Redesigning a minibinder against an MmcQ/YjbR family DNA-binding protein from Iodobacter

The binder covers a surface built mostly from strands and loops, where aromatic and aliphatic side chains lie among several positive charges. This surface belongs to an MmcQ/YjbR family DNA-binding protein from Iodobacter, and the 90-residue minibinder meets it chiefly through its third and fourth helices. All structures and outcomes here are computed predictions, not assay measurements.

Target sequence: MDIEATKNYCRSLAGASEKVFAAPANIHVFYVGDKQFAWFKTSQPEQGRLSIRSAAERFLELTDQEGIKPARYMQRFHWISISDLTSKESGFIRMLIDESYQKAFSNLTKKTQKNIKPVNS

Starting binder: QRRRRLSAAEKEALTERILEAWRRAAASGGAGASSAAEAEAVANLSPEEQQIVRIQMLQLLDGIYEILIEKGEEPSESNVRREVAEILSQ

This is the structural model for those sequences.
Amino acid sequence: MDIEATKNYCRSLAGASEKVFAAPANIHVFYVGDKQFAWFKTSQPEQGRLSIRSAAERFLELTDQEGIKPARYMQRFHWISISDLTSKESGFIRMLIDESYQKAFSNLTKKTQKNIKPVNS
Amino acid sequence: QRRRRLSAAEKEALTERILEAWRRAAASGGAGASSAAEAEAVANLSPEEQQIVRIQMLQLLDGIYEILIEKGEEPSESNVRREVAEILSQ
């Protein structure tokens, strides 16, 4: 999936916000509320590397795939890093982002959830 | 004892205390660190990595809170710092 298209997809999710951290960190982070759901590396090597939280039951399956590794420091929380987004199909990448977004959203307070996604009731 | 979830303000305050202790440990040869494992973890982080860990700390604390609840432990500063050091020493 194209890196800028992937960022635009993250940006389109309900309540999504973003922050770019310059050197020395060189990361572009997407949030829902105060929870992070996607990280993009902004510097070489691996510029555009995406990190997201996978479902716990899919973590081993995903990290067995070529170009997908446990995310540094976050592997116990089932975060994965995808070193080459352009080698992966866009439907697959959107599904992973959706799962990461939904996990982050589920960890928000009920009040914050309602502010972002008002429900009928 | 209630196993209540930390507020954003409580997590930020805890994060700042941990990072300040790490800065002091790095500057003074470990005098400010709460454990040898923590001192070693901090010494092995580059300035880039330290800034990345600071940015991730709120997410790390959420996960650590879940771990401590599963273990039946209080989310005390010492328990949190122990878990952070374990993560960084992988």

Each variant adds substitutions to the running best, initially the starting binder, and is compared with it. Substitutions are always in the binder.

Variant 1. Change: I55L+I87V. Binder Ile55 packs against target Phe21 and Ile27, and binder Ile87 against target Tyr73 and Phe77. Predicted effect on the binder's hold: looser, so neither is kept. Leu55 preserves the old contacts, while Val87 trades target Tyr73 for Arg76. The shorter valine may cover the aromatic patch less well, though either substitution could be responsible.

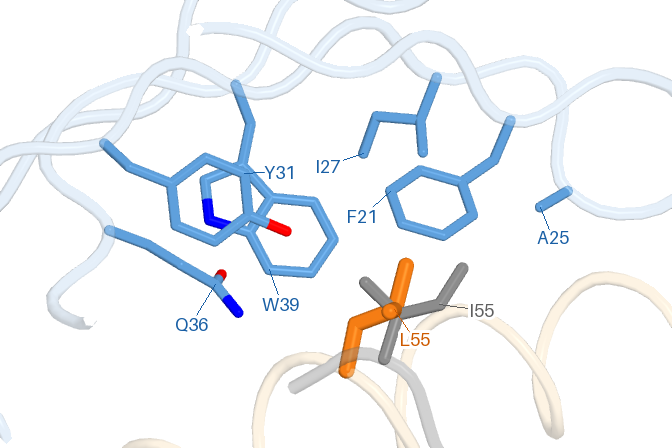
I55L near target Phe21, Ile27 and Gln36, with the old side chain gray, the new one orange and target residues blue. The close-ups each come from a single predicted structure, whose polar contacts are dashed; the text follows the consensus of the predictions, so the two can differ.

Variant 2. In L60F+L88E, binder Leu60 starts against target Met74 and Phe77, and binder Leu88 against target Tyr73. The predicted outcome for engagement of the target is a large loss, and the pair is dropped. The binder cannot be placed reliably, so there are no new contacts to read. A charge replacing the leucine beside an aromatic ring is a plausible cause.

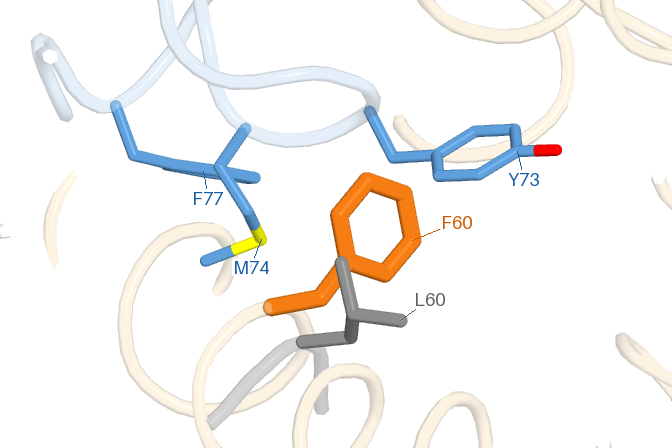
L60F near target Tyr73, Met74 and Phe77.

Variant 3. Q59A+G63D replaces binder Gln59, which hydrogen-bonds to the backbone of target Gln36, and binder Gly63, which only grazes target Phe77. The variant is predicted to bind more strongly and becomes the running best. Ala59 loses the hydrogen bond but still touches Gln36. Asp63 rests against Phe77 and forms a salt bridge with target Arg53, a likely source of the gain. Binder Gln56 also acquires a hydrogen bond to the backbone of target Arg72, and binder Lys11 pairs with target Asp34.

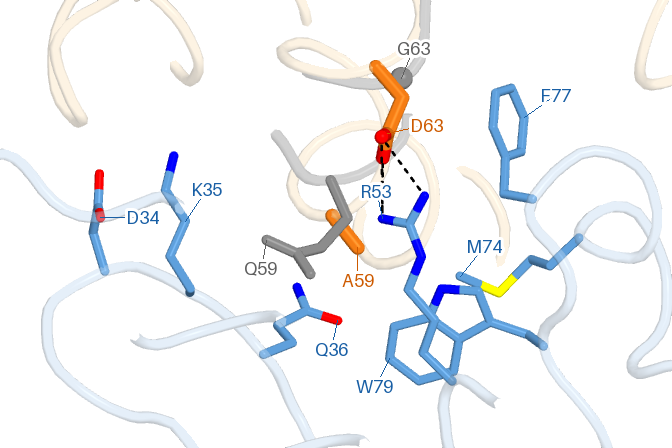
Q59A+G63D near target Gln36, Arg53, Met74 and Phe77.

Variant 4. D63E+I67E lengthens the acid paired with target Arg53 and replaces binder Ile67, which lies against target Phe77. What this produces in the model is weaker binding, and it is set aside. Glu63 keeps its salt bridge and Glu67 forms one with target Arg76, but binder Ile55 and Gln56 lose packing on target Trp39 and Tyr73, respectively. Perhaps the longer acid at 63 nudges the helix out of position.

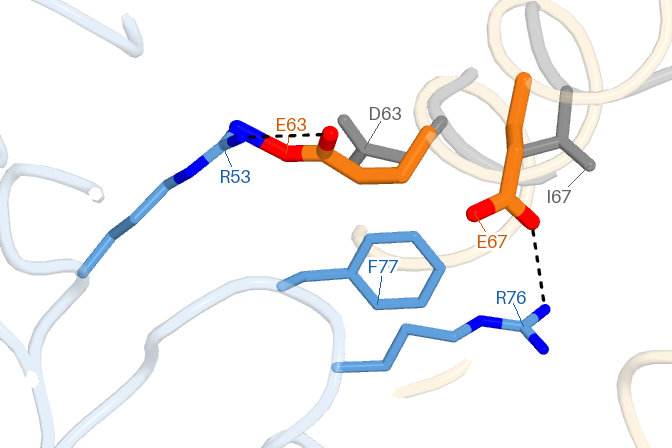
D63E+I67E near target Arg53, Arg76 and Phe77.

Variant 5. A59T+Q90E alters binder Ala59, next to target Gln36, and the terminal Gln90, which brushes target Gln75 and Arg76. The computed verdict is reduced binding, so the running best stands. Thr59 hydrogen-bonds to Gln36 and Glu90 packs against Arg76. However, binder Ile87 leaves target Tyr73, and binder Asp62 sits near the like-charged target Asp34. These costs may outweigh the added contacts.

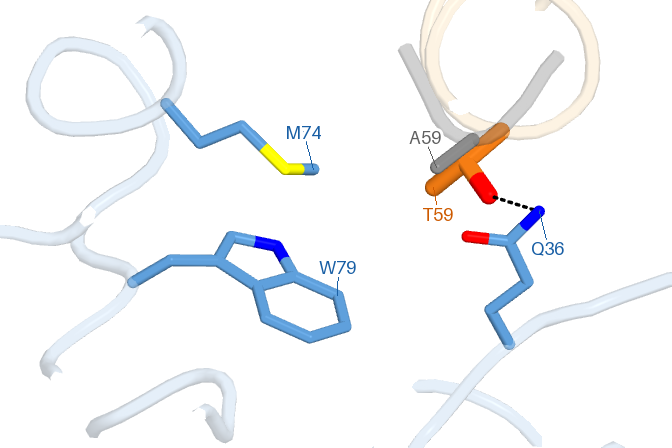
A59T near target Gln36, Met74 and Trp79.

Variant 6. Binder Ala37 has no lasting contact with the target, while binder Ile52 touches target Ala25. Carrying A37E+I52L, the modelled complex appears less stable, and both are discarded. Glu37 stays clear of the interface, and Leu52 reaches target Ile27 as well as Ala25. The contacts do not explain the loss.

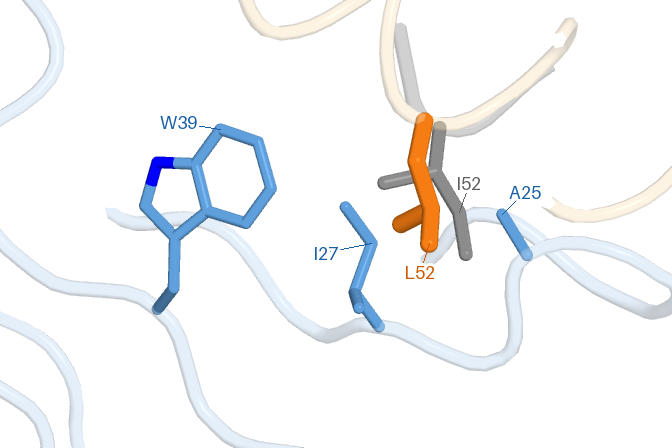
I52L near target Ala25, Ile27 and Trp39.

Variant 7. Change: E48Q+D63N. Binder Glu48 lies against target Pro24, and binder Asp63 pairs with target Arg53. Predicted effect on the binder's hold: much looser, so both acids stay. No dependable binding arrangement emerges. Amides resemble these acids in shape but lack their charge, and losing the salt bridge to Arg53 is the more obvious suspect.

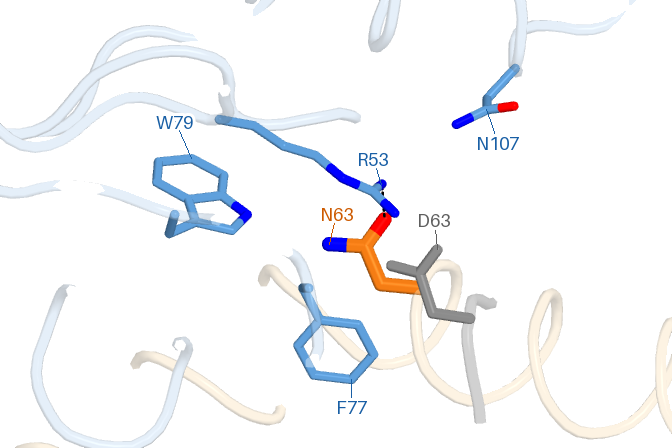
D63N near target Arg53, Phe77 and Trp79.

Variant 8. R2I+L58Q replaces binder Arg2, which has no steady target partner, and binder Leu58, which just reaches target Gln36. The predicted outcome is a loss of engagement, and neither is retained. The new residues make no more contact than the old, while binder Lys11 loses its bridge to target Asp34. Leu58 might support the binder's own fold, but the cause is uncertain.

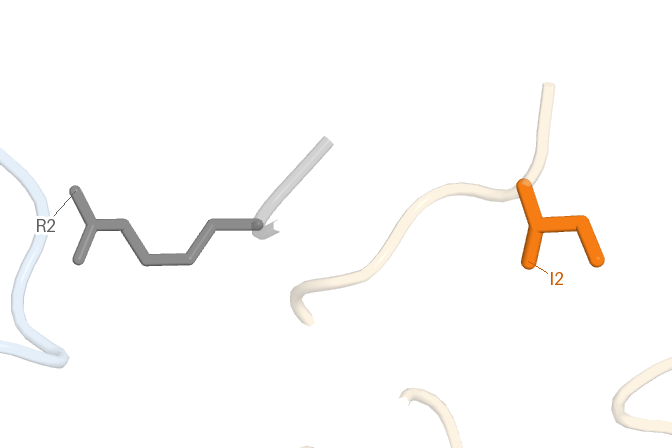
R2I, with the old binder laid onto the new pose and no target residue close enough to draw.

Variant 9. Q56M+D63G removes the acid facing target Arg53 and replaces binder Gln56, which packs against target Trp39, Tyr73 and Met74 and hydrogen-bonds to the Arg72 backbone. The variant is expected to bind far less strongly and is rejected. Met56 preserves the packing but cannot donate the hydrogen bond, and Gly63 forfeits the salt bridge. Losing both polar anchors probably accounts for the drop.

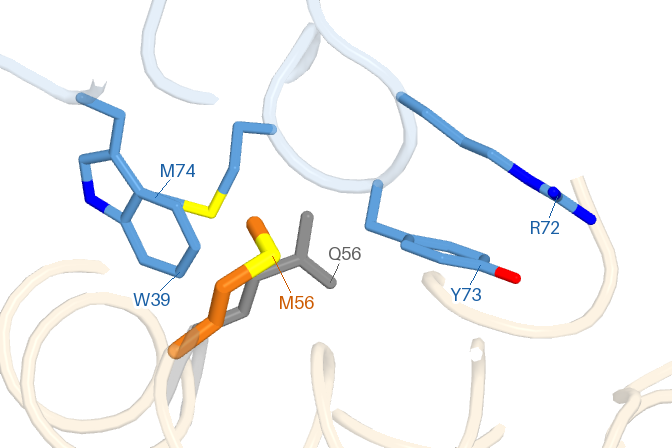
Q56M near target Trp39, Arg72, Tyr73 and Met74.

Variant 10. R2I+E83D combines a substitution away from the interface with a shortening of binder Glu83, which forms a salt bridge with target Arg76. What the pair produces is weaker predicted binding, and it is not kept. Neither Ile2 nor Asp83 holds a target contact. Aspartate has the same charge as glutamate but apparently lacks the reach, although a cost from R2I cannot be excluded.

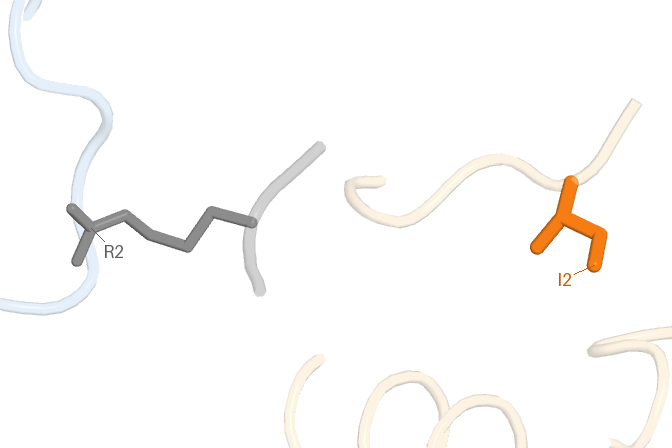
R2I, shown by overlaying the old binder on the new pose, with no target residue near enough to appear.

Variant 11. A8I+L45F enlarges binder Ala8 and Leu45, which lightly touch target Asp34 and Tyr73, respectively. The computed verdict is reduced binding, leaving the running best unchanged. Ile8 packs against Asp34, binder Lys11 loses its salt bridge to that residue, and Phe45 finds no steady partner. The isoleucine may crowd out a charge pair while offering the acid only hydrocarbon.

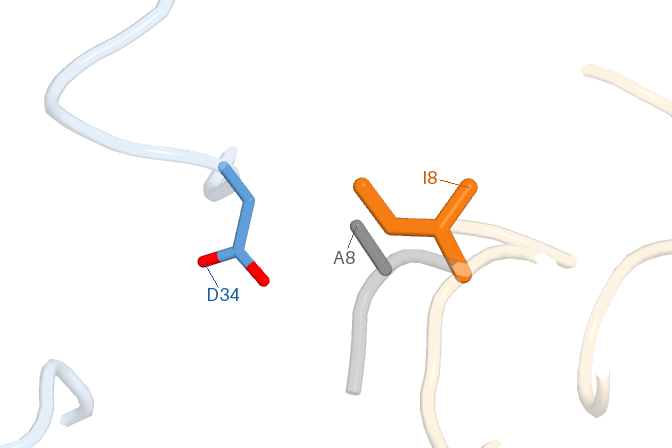
A8I beside target Asp34.

Variant 12. Binder Gln56 hydrogen-bonds to the backbone of target Arg72, and binder Asp62 pairs with target Lys35. Carrying Q56L+D62E, the modelled complex appears less stable, so the pair is dropped. Glu62 maintains its salt bridge, but Leu56 loses both the hydrogen bond and the packing on target Trp39. Bridges from binder Lys11 to target Asp34 and binder Glu49 to target Arg72 also disappear, suggesting a disturbance beyond the substituted sites.

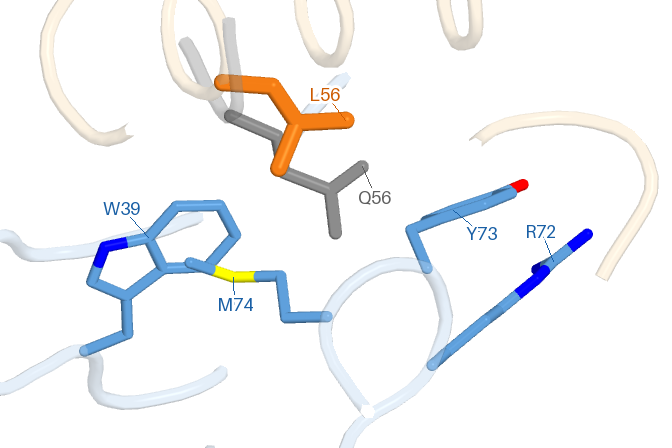
Q56L near target Trp39, Arg72, Tyr73 and Met74.

Variant 13. Change: K11R+Q56P. Binder Lys11 pairs with target Asp34 close to Lys35, and binder Gln56 sits among target Trp39, Tyr73 and Met74. Predicted effect on the binder's hold: much looser, and both are discarded. The modelling yields no trustworthy placement. Arginine conserves the charge, whereas proline lacks a backbone amide hydrogen and probably distorts the main binding helix.

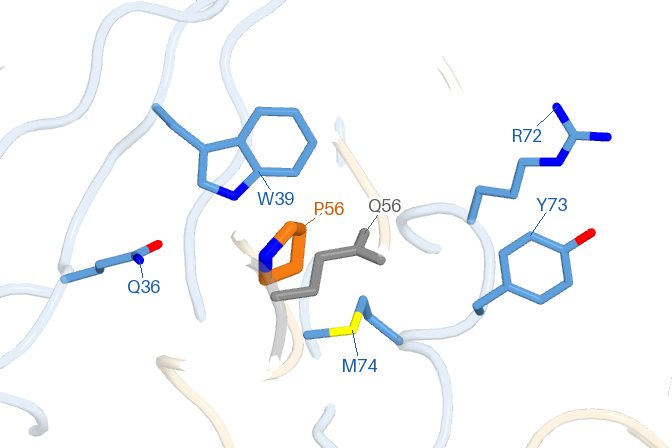
Q56P near target Trp39, Arg72, Tyr73 and Met74.

Variant 14. E83V+Q90L puts hydrophobic residues in place of binder Glu83, a partner of target Arg76, and binder Gln90, which skims target Gln75 and Arg76. The predicted outcome for engagement is a large loss, and neither goes forward. Val83 hardly reaches Arg76, and Leu90 only grazes Gln75. As with E83D, the salt bridge is gone, which likely contributes.

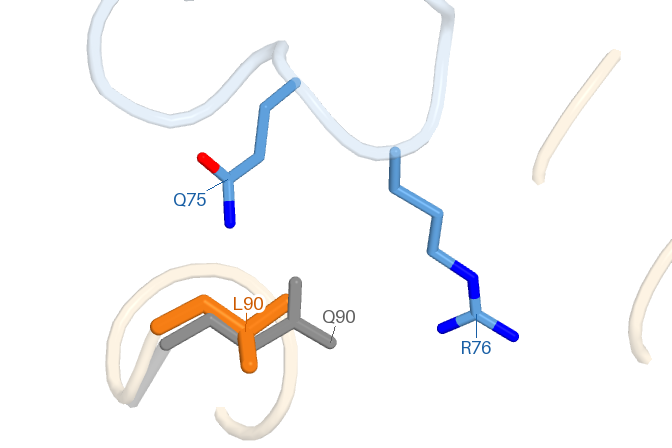
Q90L near target Gln75 and Arg76.

Variant 15. R2Y+D62Q replaces binder Arg2, which makes no regular target contact, and binder Asp62, which pairs with target Lys35. The variant is predicted to bind far less strongly and is set aside. Neither new residue engages the target. Since glutamate at 62 preserves the salt bridge and glutamine does not, the missing charge is the likeliest explanation.

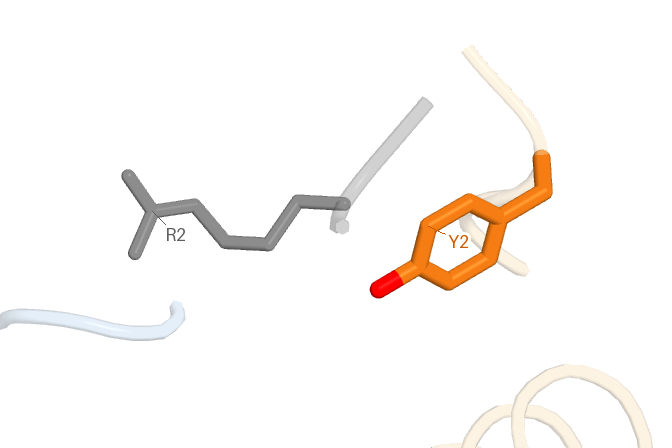
R2Y, with the old binder superposed on the new pose and no target residue within drawing range.

Variant 16. L60F+I67E replaces binder Leu60, against target Met74 and Phe77, and binder Ile67, against Phe77. What it produces is tighter predicted binding, making it the running best. Phe60 offers the same neighbours a broader aromatic face, Glu67 forms a salt bridge with target Arg76, and binder Ile52 gains contact with target Trp39. Each substitution appeared earlier in a losing pair, which casts suspicion on their former partners, L88E and D63E. Their separate contributions here remain unknown.

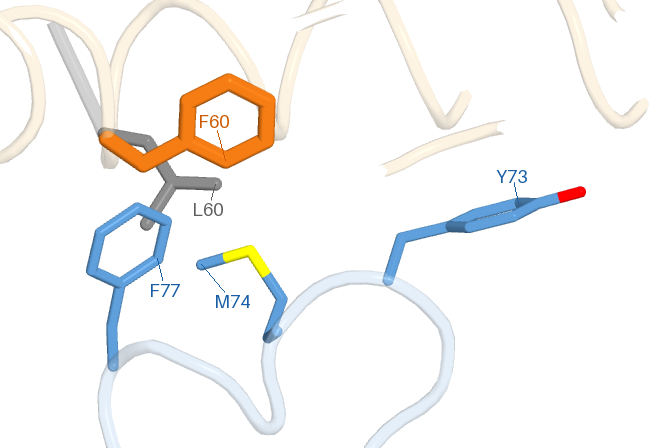
L60F beside target Tyr73, Met74 and Phe77.

Variant 17. S46T+P75F alters binder Ser46 and Pro75, loop residues without steady target contacts. The computed verdict is improved binding, and both join the running best. Neither new side chain engages the target, but binder Arg5 now packs against target Thr109, and binder Glu86 pairs with target Arg76. The loops may subtly reposition the helices, though direct contacts cannot explain the gain.

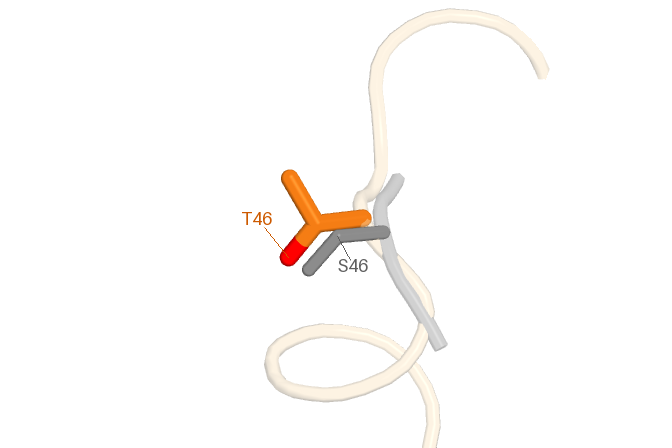
S46T, with no target residue close enough to draw.

Variant 18. Binder Gln56 hydrogen-bonds to the backbone of target Arg72, and binder Glu83 pairs with target Arg76. Carrying Q56M+E83P, the modelled complex appears far less stable, and the pair is rejected. Met56 again packs without the hydrogen bond, while Pro83 gives up the salt bridge and may bend the fourth helix. The other acids near Arg76 apparently cannot make up for these losses.

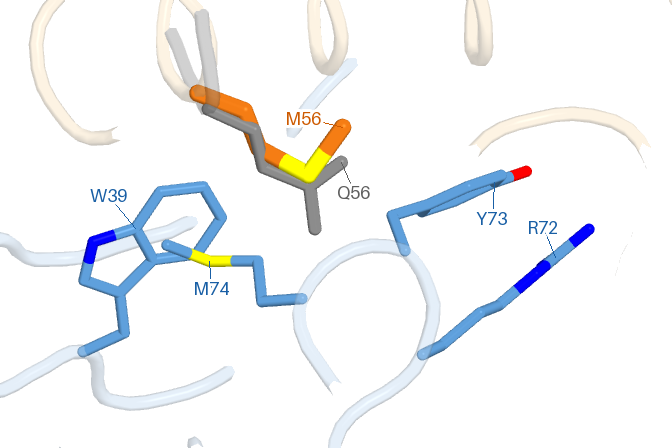
Q56M beside target Trp39, Arg72, Tyr73 and Met74.

The best design overall is variant 17, which carries S46T+Q59A+L60F+G63D+I67E+P75F. It is predicted to bind far better than the starting binder, and its interface is modelled with confidence.

Final binder: QRRRRLSAAEKEALTERILEAWRRAAASGGAGASSAAEAEAVANLTPEEQQIVRIQMLAFLDDIYEELIEKGEEFSESNVRREVAEILSQ

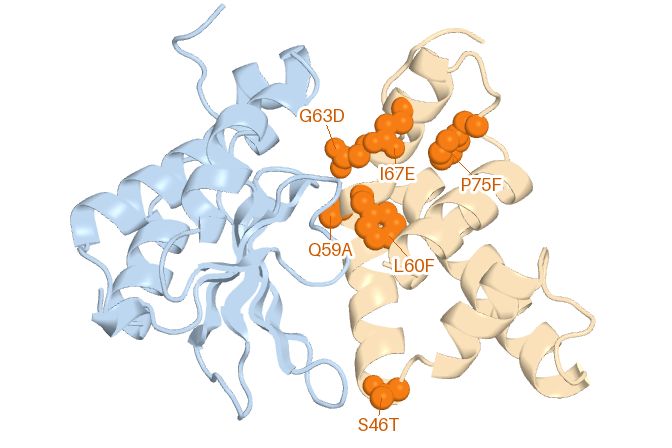
The final complex, with the target pale blue, the binder pale orange and side chains that differ from the start as orange spheres.

The predictions favor a hydrophobic centre bordered by well-placed acids. Binder Ile52 and Ile55 together cover target Phe21, Ala25, Ile27 and Trp39, while binder Phe60, Ile87 and Leu88 cover target Tyr73, Met74 and Phe77. Between these patches, binder position 56 appears to need glutamine, which both packs and hydrogen-bonds to the target backbone. A small alanine suits binder position 59.

Around the centre, the favored pairings are binder Asp62 with target Lys35, binder Asp63 with target Arg53, and binder Glu67, Glu83 and Glu86 with target Arg76. Binder Glu49 and Lys11 add bridges to target Arg72 and Asp34. Length seems to matter as well as charge, with aspartate preferred at 63 and glutamate at 83.

Because substitutions came in pairs, these preferences remain inferences. On that basis, the predictions argue against neutralizing the acids at binder positions 62, 63 and 83, replacing Gln56 with a hydrophobic residue, charging position 88, or putting proline in the binding helices.